# Substitutions in a minibinder against a Serratia Immunity 22 family protein

The starting design was a 79-residue minibinder that set its first helix and two strands against an Immunity 22 family protein from Serratia. All structures and binding effects were computed with a model, not measured.

Target sequence: MEHMSEFSEHVIKYGVGDIIATGYIDSDTPPVFHPMYDRVYFISGEVIFEFYIDDDGVVNSHLVENISPWFEVDVDDQFSVMSIYSQAFKTEREVKIIAVNYSEEPFSVFIVSYKDGDHENSLYLEPKSFFGFLIS

Starting binder sequence: MRLAELLIRKFLNLYSDYETDIEEYVDDDGRSVLEIAATRGDRIVILRFFTDPDHIEVTVSYFDGDDLLYIERLILPRR

The binder's Leu7, Phe11, Val58, Val60 and Leu74 gathered around a target loop bearing Phe130 and Phe131. Binder Lys10 and Glu72 hydrogen-bonded to that loop's backbone, and Lys10 also formed a salt bridge with target Asp38. Near the start of the helix, binder Arg2 paired with target Asp74 and Asp77, Leu3 lay against target His34, and Leu6 met target Tyr24 and Met36.

## 1. R2N/V58M/R73M/L74M

Predicted binding was weaker for R2N/V58M/R73M/L74M than for the starting design. The candidate could not be placed reliably, leaving its contacts unknown. Neutral asparagine probably could not replace binder Arg2 between the target's aspartates, although the three methionines introduced near target Phe131 may also have contributed.

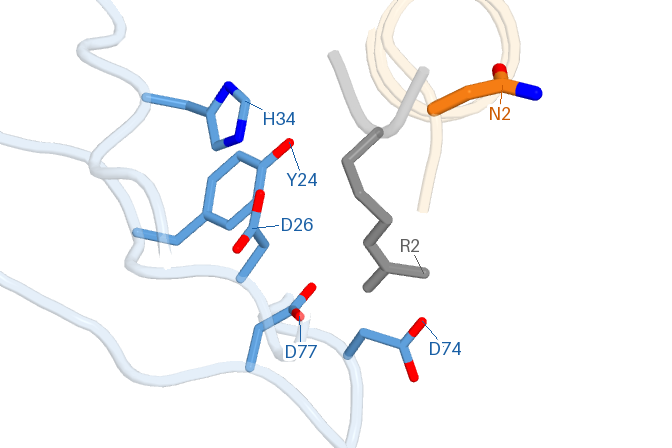
R2N near target Tyr24, Asp26, Asp74 and Asp77, with the old side chain gray, the new one orange and target residues blue. In every panel, a dashed line is a polar contact in that particular model; some don't hold up in repeat predictions, and the text doesn't count them.

## 2. K10M/F11A/L14F/V60F

K10M/F11A/L14F/V60F left predicted affinity about the same and was not kept. The binder shifted, and its Met10 rested on target Met36, giving up the lysine's bonds to Asp38 and Phe130. Binder Ala11 and Phe60 still met the aromatic loop, while Phe14 spread across target residues 53–55, Ser129 and Phe130. These contacts, with new hydrogen bonds from binder Tyr15 and Tyr18, may have offset the losses.

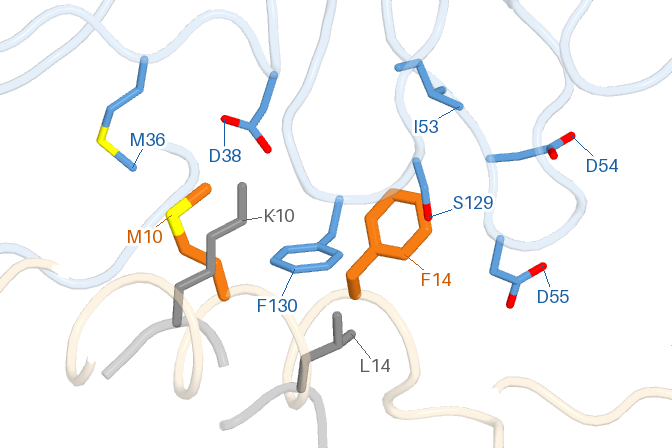
K10M and L14F with target Met36, Asp38, Asp55 and Phe130.

## 3. L6M/L7V/K10I/R73Q

Predicted affinity decreased with L6M/L7V/K10I/R73Q, and no dependable arrangement emerged. Isoleucine lacks the amine that linked binder Lys10 to target Asp38, and valine has less reach than Leu7 had toward the target's phenylalanines. Either could have mattered, but the effects were not separated.

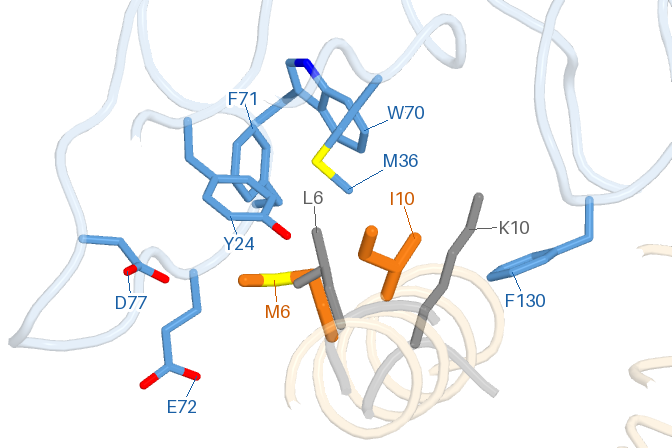
K10I and L6M with target Tyr24, Met36, Trp70 and Phe130.

## 4. K10N

K10N alone was predicted to destabilize the complex. Binder Lys10 had joined target Asp38 to the backbone of Phe130 while also packing against that residue. The new geometry was uncertain, but a short, uncharged asparagine seems unable to do all three jobs, and no other substitution was present to compensate.

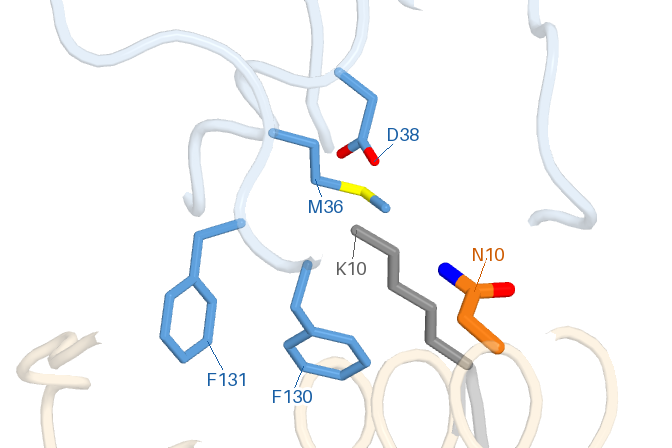
K10N beside target Met36, Asp38, Phe130 and Phe131.

## 5. R2S/K10R/F11Y/Y70H

By the model, R2S/K10R/F11Y/Y70H was less likely to bind than the starting design, and its placement was unresolved. Serine removed the charge that binder Arg2 had offered to target Asp74 and Asp77. Arg10 kept its positive charge and Tyr11 its ring, though their larger polar ends may have fitted poorly beside target Phe130.

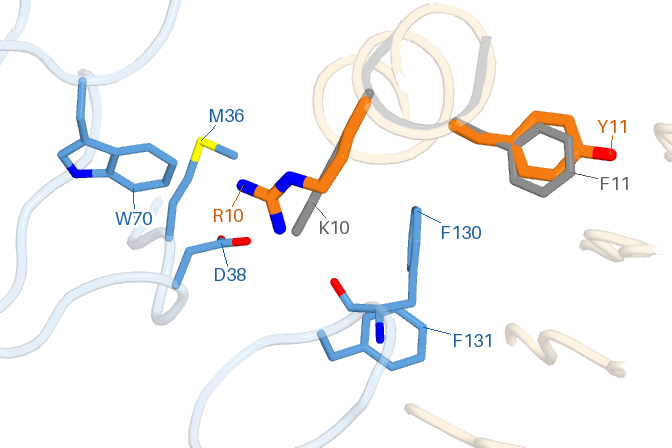
K10R and F11Y laid onto the earlier pose, near target Asp38, Trp70 and Phe130.

## 6. N13R

N13R made no appreciable difference to predicted binding and was set aside. Binder Asn13 had no stable partner, and the longer arginine only grazed target Phe71 and Glu72. Elsewhere, binder Arg2 lost its backbone hydrogen bond to target Tyr24 and Leu3 left target His34, suggesting that neither contact was essential.

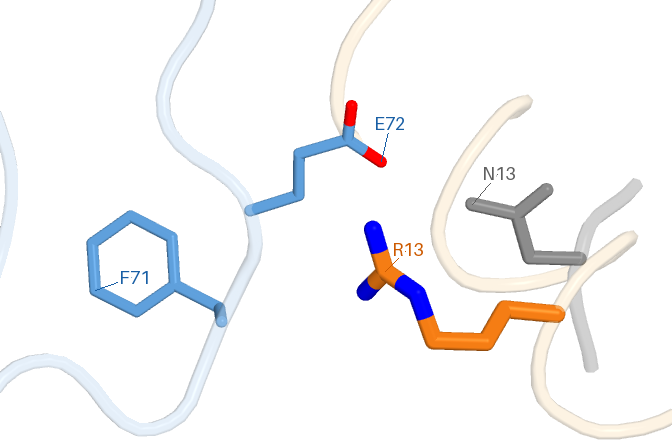
N13R with target Phe71 and Glu72.

## 7. R2H/K10F/E72N/R73Y

The R2H/K10F/E72N/R73Y candidate had lower predicted affinity and no trustworthy bound structure. It replaced both binder residues that had formed salt bridges, Arg2 and Lys10, and shortened binder Glu72, which had hydrogen-bonded along target residues 129–131. Disturbing so much of the polar network was a plausible cause.

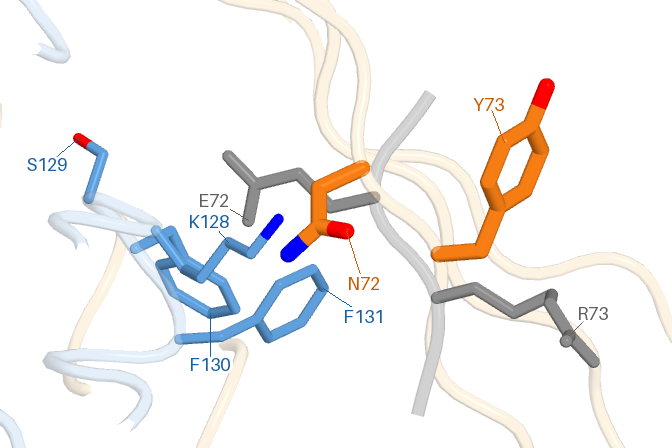
E72N and R73Y beside target Lys128, Ser129, Phe130 and Phe131.

## 8. Y70D

With Y70D, predicted affinity was essentially unchanged, so the starting design remained the current lead. Binder Tyr70 had hydrogen-bonded to target Lys128, whereas the shorter aspartate scarcely reached it despite the complementary charge. Binder Arg2 added packing against target Asp74. The tyrosine's hydrogen bond appeared to contribute little.

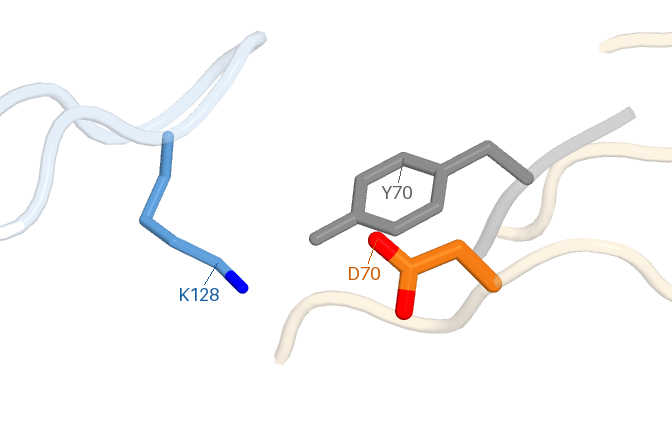
Y70D with target Lys128.

## 9. R2K/R9E/F11Y/E72I

R2K/R9E/F11Y/E72I weakened predicted binding and left the binder's position in doubt. An isoleucine side chain cannot make the hydrogen bonds that binder Glu72 had formed with the target loop. R9E also put a negative charge near target Asp74, a second possible penalty.

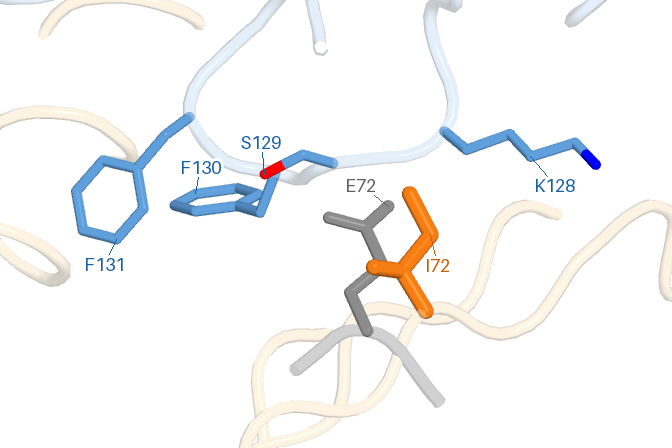
E72I beside target Lys128, Ser129, Phe130 and Phe131.

## 10. R2L/V58L/Y62V/R73D

The modelled complex was less stable with R2L/V58L/Y62V/R73D, and its contacts could not be assigned. Leucine at binder position 2 offered no charge to the target's aspartates. The changes at Val58 and Tyr62 may also have disturbed packing against target Phe131 and Ser129, respectively.

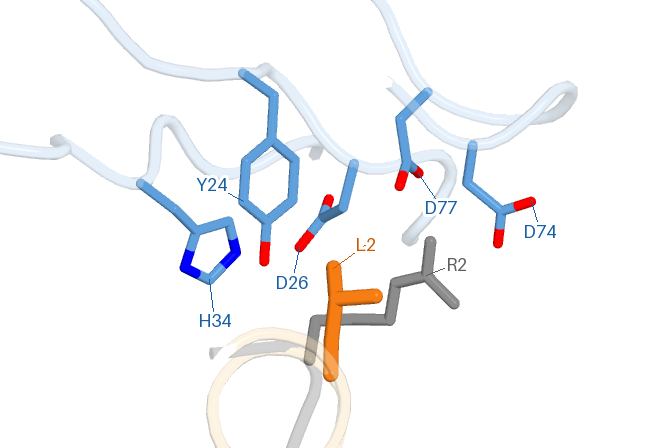
R2L laid onto the earlier pose, with target Tyr24, Asp26, Asp74 and Asp77.

## 11. M1R/L6Y/N13K/L76I

Predicted affinity increased greatly with M1R/L6Y/N13K/L76I, which became the current lead. Where binder Leu6 had touched target Tyr24 and Met36, Tyr6 lay against Tyr24, Phe71, Val73, Asp74 and Asp77, hydrogen-bonding to Asp77 and the Asp74 backbone. A ring tipped with a hydroxyl suits such a mixed aromatic and acidic surface.

Binder Arg1, Lys13 and Ile76 made no persistent contacts, so Tyr6 was the likeliest contributor, although it was not tested alone and added positive charge may have helped. The gain came despite binder Glu5 approaching the like-charged target Asp74.

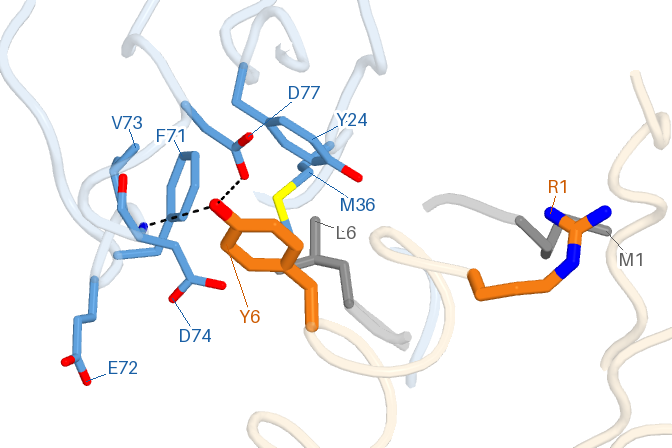
L6Y and M1R with target Tyr24, Phe71, Val73, Asp74 and Asp77.

## 12. F11I

F11I made predicted binding far weaker than that of the current lead, with no reliable pose. Binder Phe11 had rested against target Phe130, and a branched isoleucine may have fitted that spot poorly. Alanine had been tolerated in candidate 2, but alongside new phenylalanines at binder positions 14 and 60 that perhaps stood in for the missing ring.

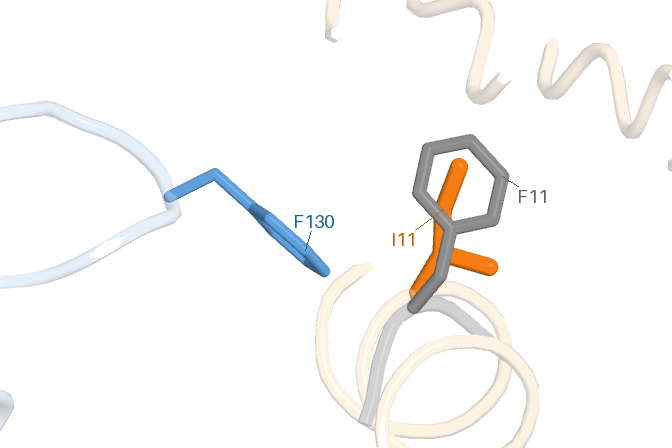
F11I laid onto the earlier pose beside target Phe130.

## 13. R2I/L7M/F11Y/E72W

The model rated R2I/L7M/F11Y/E72W much less likely to bind and did not settle on a placement. Isoleucine could not preserve the salt bridges of binder Arg2, and bulky tryptophan replaced the carboxylate that had held the backbone of target residues 129–131. Both were plausible causes, inseparable here from the substitutions at positions 7 and 11.

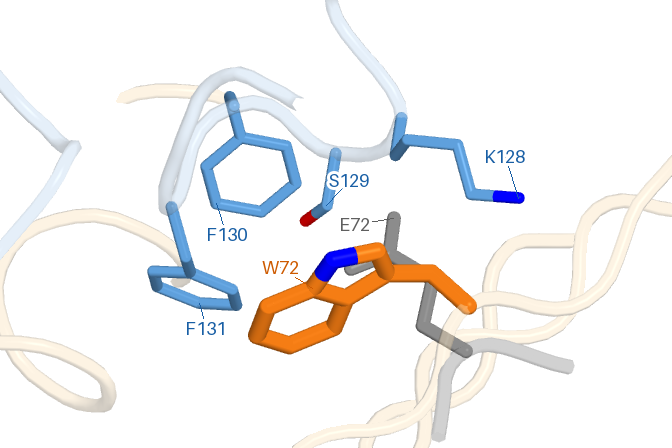
E72W with target Lys128, Ser129, Phe130 and Phe131.

## 14. L3I

L3I was predicted to stabilize the complex substantially and was carried forward. In the preceding lead, binder Leu3 had made a backbone hydrogen bond to target Tyr24. The binder now shifted, and its Ile3 nestled against target Tyr24, Met36 and Phe71.

Binder Arg2 exchanged its salt bridge to target Asp77 for one to target Glu72, binder Tyr6 left Tyr24, and binder Glu5 moved clear of target Asp74. Relocating a single methyl branch thus seemed to favor a pose with better hydrophobic packing and less repulsion.

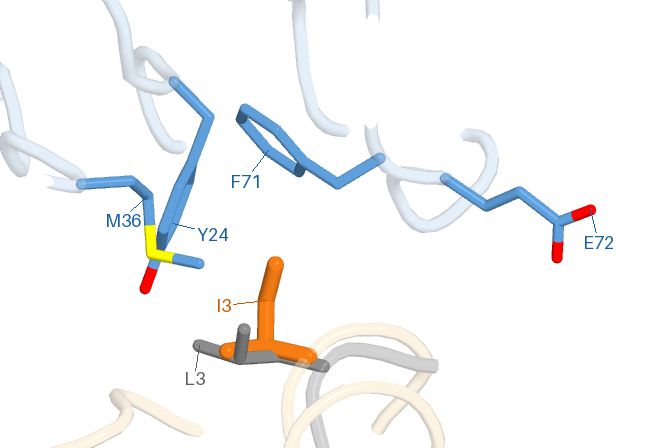
L3I with target Tyr24, Met36, Phe71 and Glu72, the old binder laid onto the new pose.

## 15. K10I

Predicted affinity fell sharply with K10I. Binder Ile10 touched target Trp70 and Phe130 but made neither the salt bridge to Asp38 nor the hydrogen bond to the Phe130 backbone. The pose moved, separating binder Arg2 from target Glu72 and returning Glu5 toward target Asp74. Nonpolar contact apparently could not make up for the lysine's polar bonds.

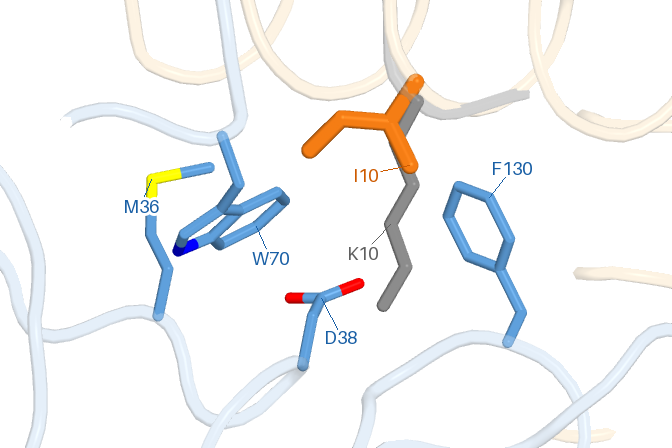
K10I with target Asp38, Trp70 and Phe130, the old binder laid onto the new pose.

## 16. L14I/Y70E/L74Q/I75Q

L14I/Y70E/L74Q/I75Q gave stronger predicted binding and became the current lead. Binder Ile14 and Gln74 lay against target Phe130 and Phe131, respectively, as the leucines had, while positions 70 and 75 had no lasting target contact before or after. The contacts did not explain the gain.

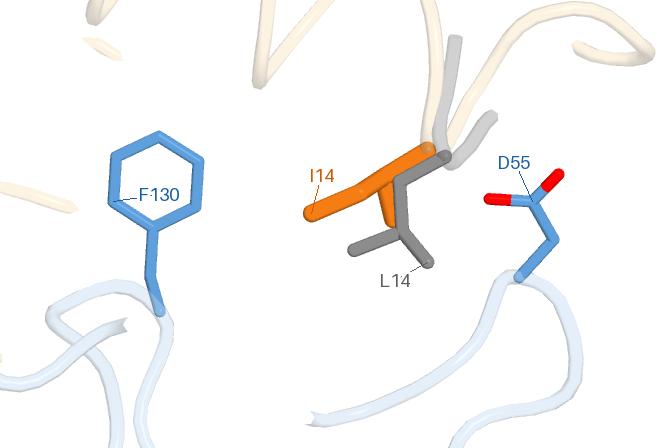
L14I with target Asp55 and Phe130.

## 17. K13Y

K13Y caused a large decrease in predicted affinity. In the current lead, binder Lys13 formed a salt bridge with target Asp55, whereas tyrosine found no steady partner. The binder shifted, again parting Arg2 from target Glu72 and bringing Glu5 near target Asp74. Since arginine here had made little difference in the starting design, the value of a positive charge probably depended on reaching Asp55.

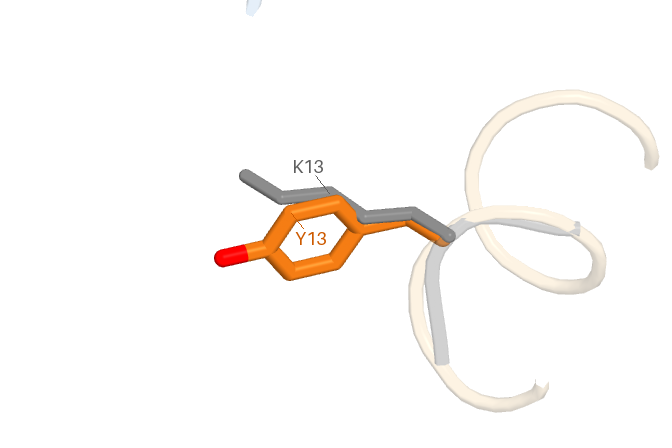
K13Y, with the old binder laid onto the new pose and no target residue near enough to draw.

## 18. I3V/Y62V/Q74S/P77E

Binding was predicted to be much weaker with I3V/Y62V/Q74S/P77E. In an altered pose, the smaller binder Val3 met target His34 instead of Tyr24 and Phe71, and Glu77 lost the proline's packing against target Tyr24, Asp26 and His34. Binder Ser74 still touched target Phe131, Val62 made no regular contact, and Arg2 left target Glu72. Lost packing at binder positions 3 and 77 was a likely cause, though neither was isolated.

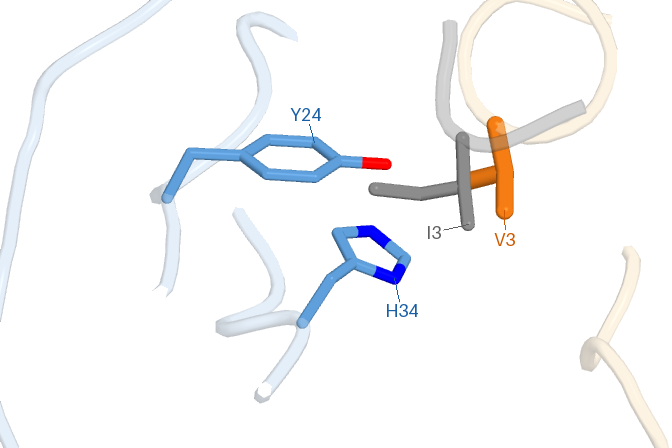
I3V with target Tyr24 and His34, the old binder laid onto the new pose.

## 19. R2P/Y6P/E72H/R79F

R2P/Y6P/E72H/R79F was predicted to destabilize the complex severely, and no credible structure of it resulted. The prolines removed side chains that had bonded to target Glu72 and Asp38, and probably disrupted the helix, since proline lacks a backbone amide hydrogen. Histidine also replaced the binder carboxylate that had engaged target Ser129 and Phe130.

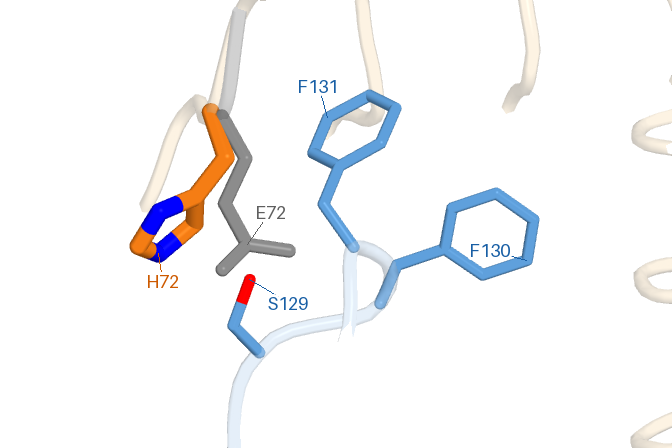
E72H laid onto the earlier pose beside target Ser129, Phe130 and Phe131.

## The final design

Candidate 16 was the best overall, with a confidently modelled interface and far stronger predicted binding than the starting design. It carried M1R/L3I/L6Y/N13K/L14I/Y70E/L74Q/I75Q, accumulated from candidates 11, 14 and 16.

Final binder sequence: RRIAEYLIRKFLKIYSDYETDIEEYVDDDGRSVLEIAATRGDRIVILRFFTDPDHIEVTVSYFDGDDLLEIERQQIPRR

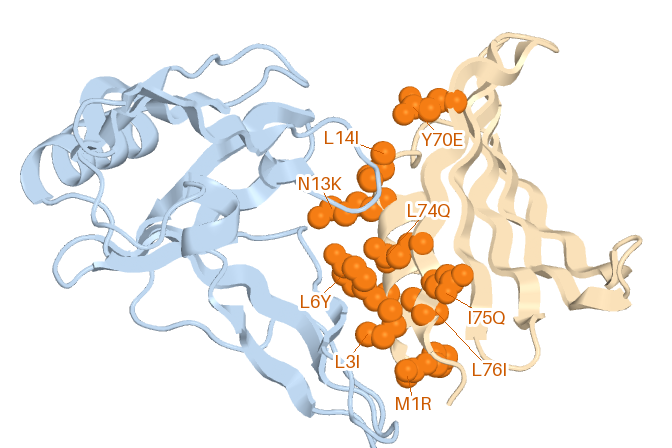
The final complex, with the target pale blue, the binder pale orange and side chains that differ from the start as orange spheres.

## What the target wants from a binder

The predictions favored a largely hydrophobic cradle for target Phe130 and Phe131, built from binder Leu7, Phe11, Ile14, Val58 and Val60. Two charged binder residues secured it: Glu72, hydrogen-bonding to the loop, and Lys10, linking the loop's backbone to target Asp38.

On the neighboring surface, the preferred design placed Ile3 against target Tyr24 and Phe71, with Pro77 also covering Tyr24. Binder Tyr6 finished against target Met36 and Trp70, hydrogen-bonded to Asp38. Positive side chains matched the surrounding acids, with binder Arg1 at target Asp74 and Asp77, Arg2 at target Glu72, and Lys13 at target Asp55. Binder position 70 was comparatively permissive.

The predictions disfavored uncompensated loss of Lys10 or the Phe11 ring, and loss of Lys13 once its salt bridge had formed. Every candidate that replaced binder Arg2 or Glu72 also fared worse, though always with other substitutions present. Prolines in the first helix and poses that bring binder Glu5 close to target Asp74 appeared best avoided.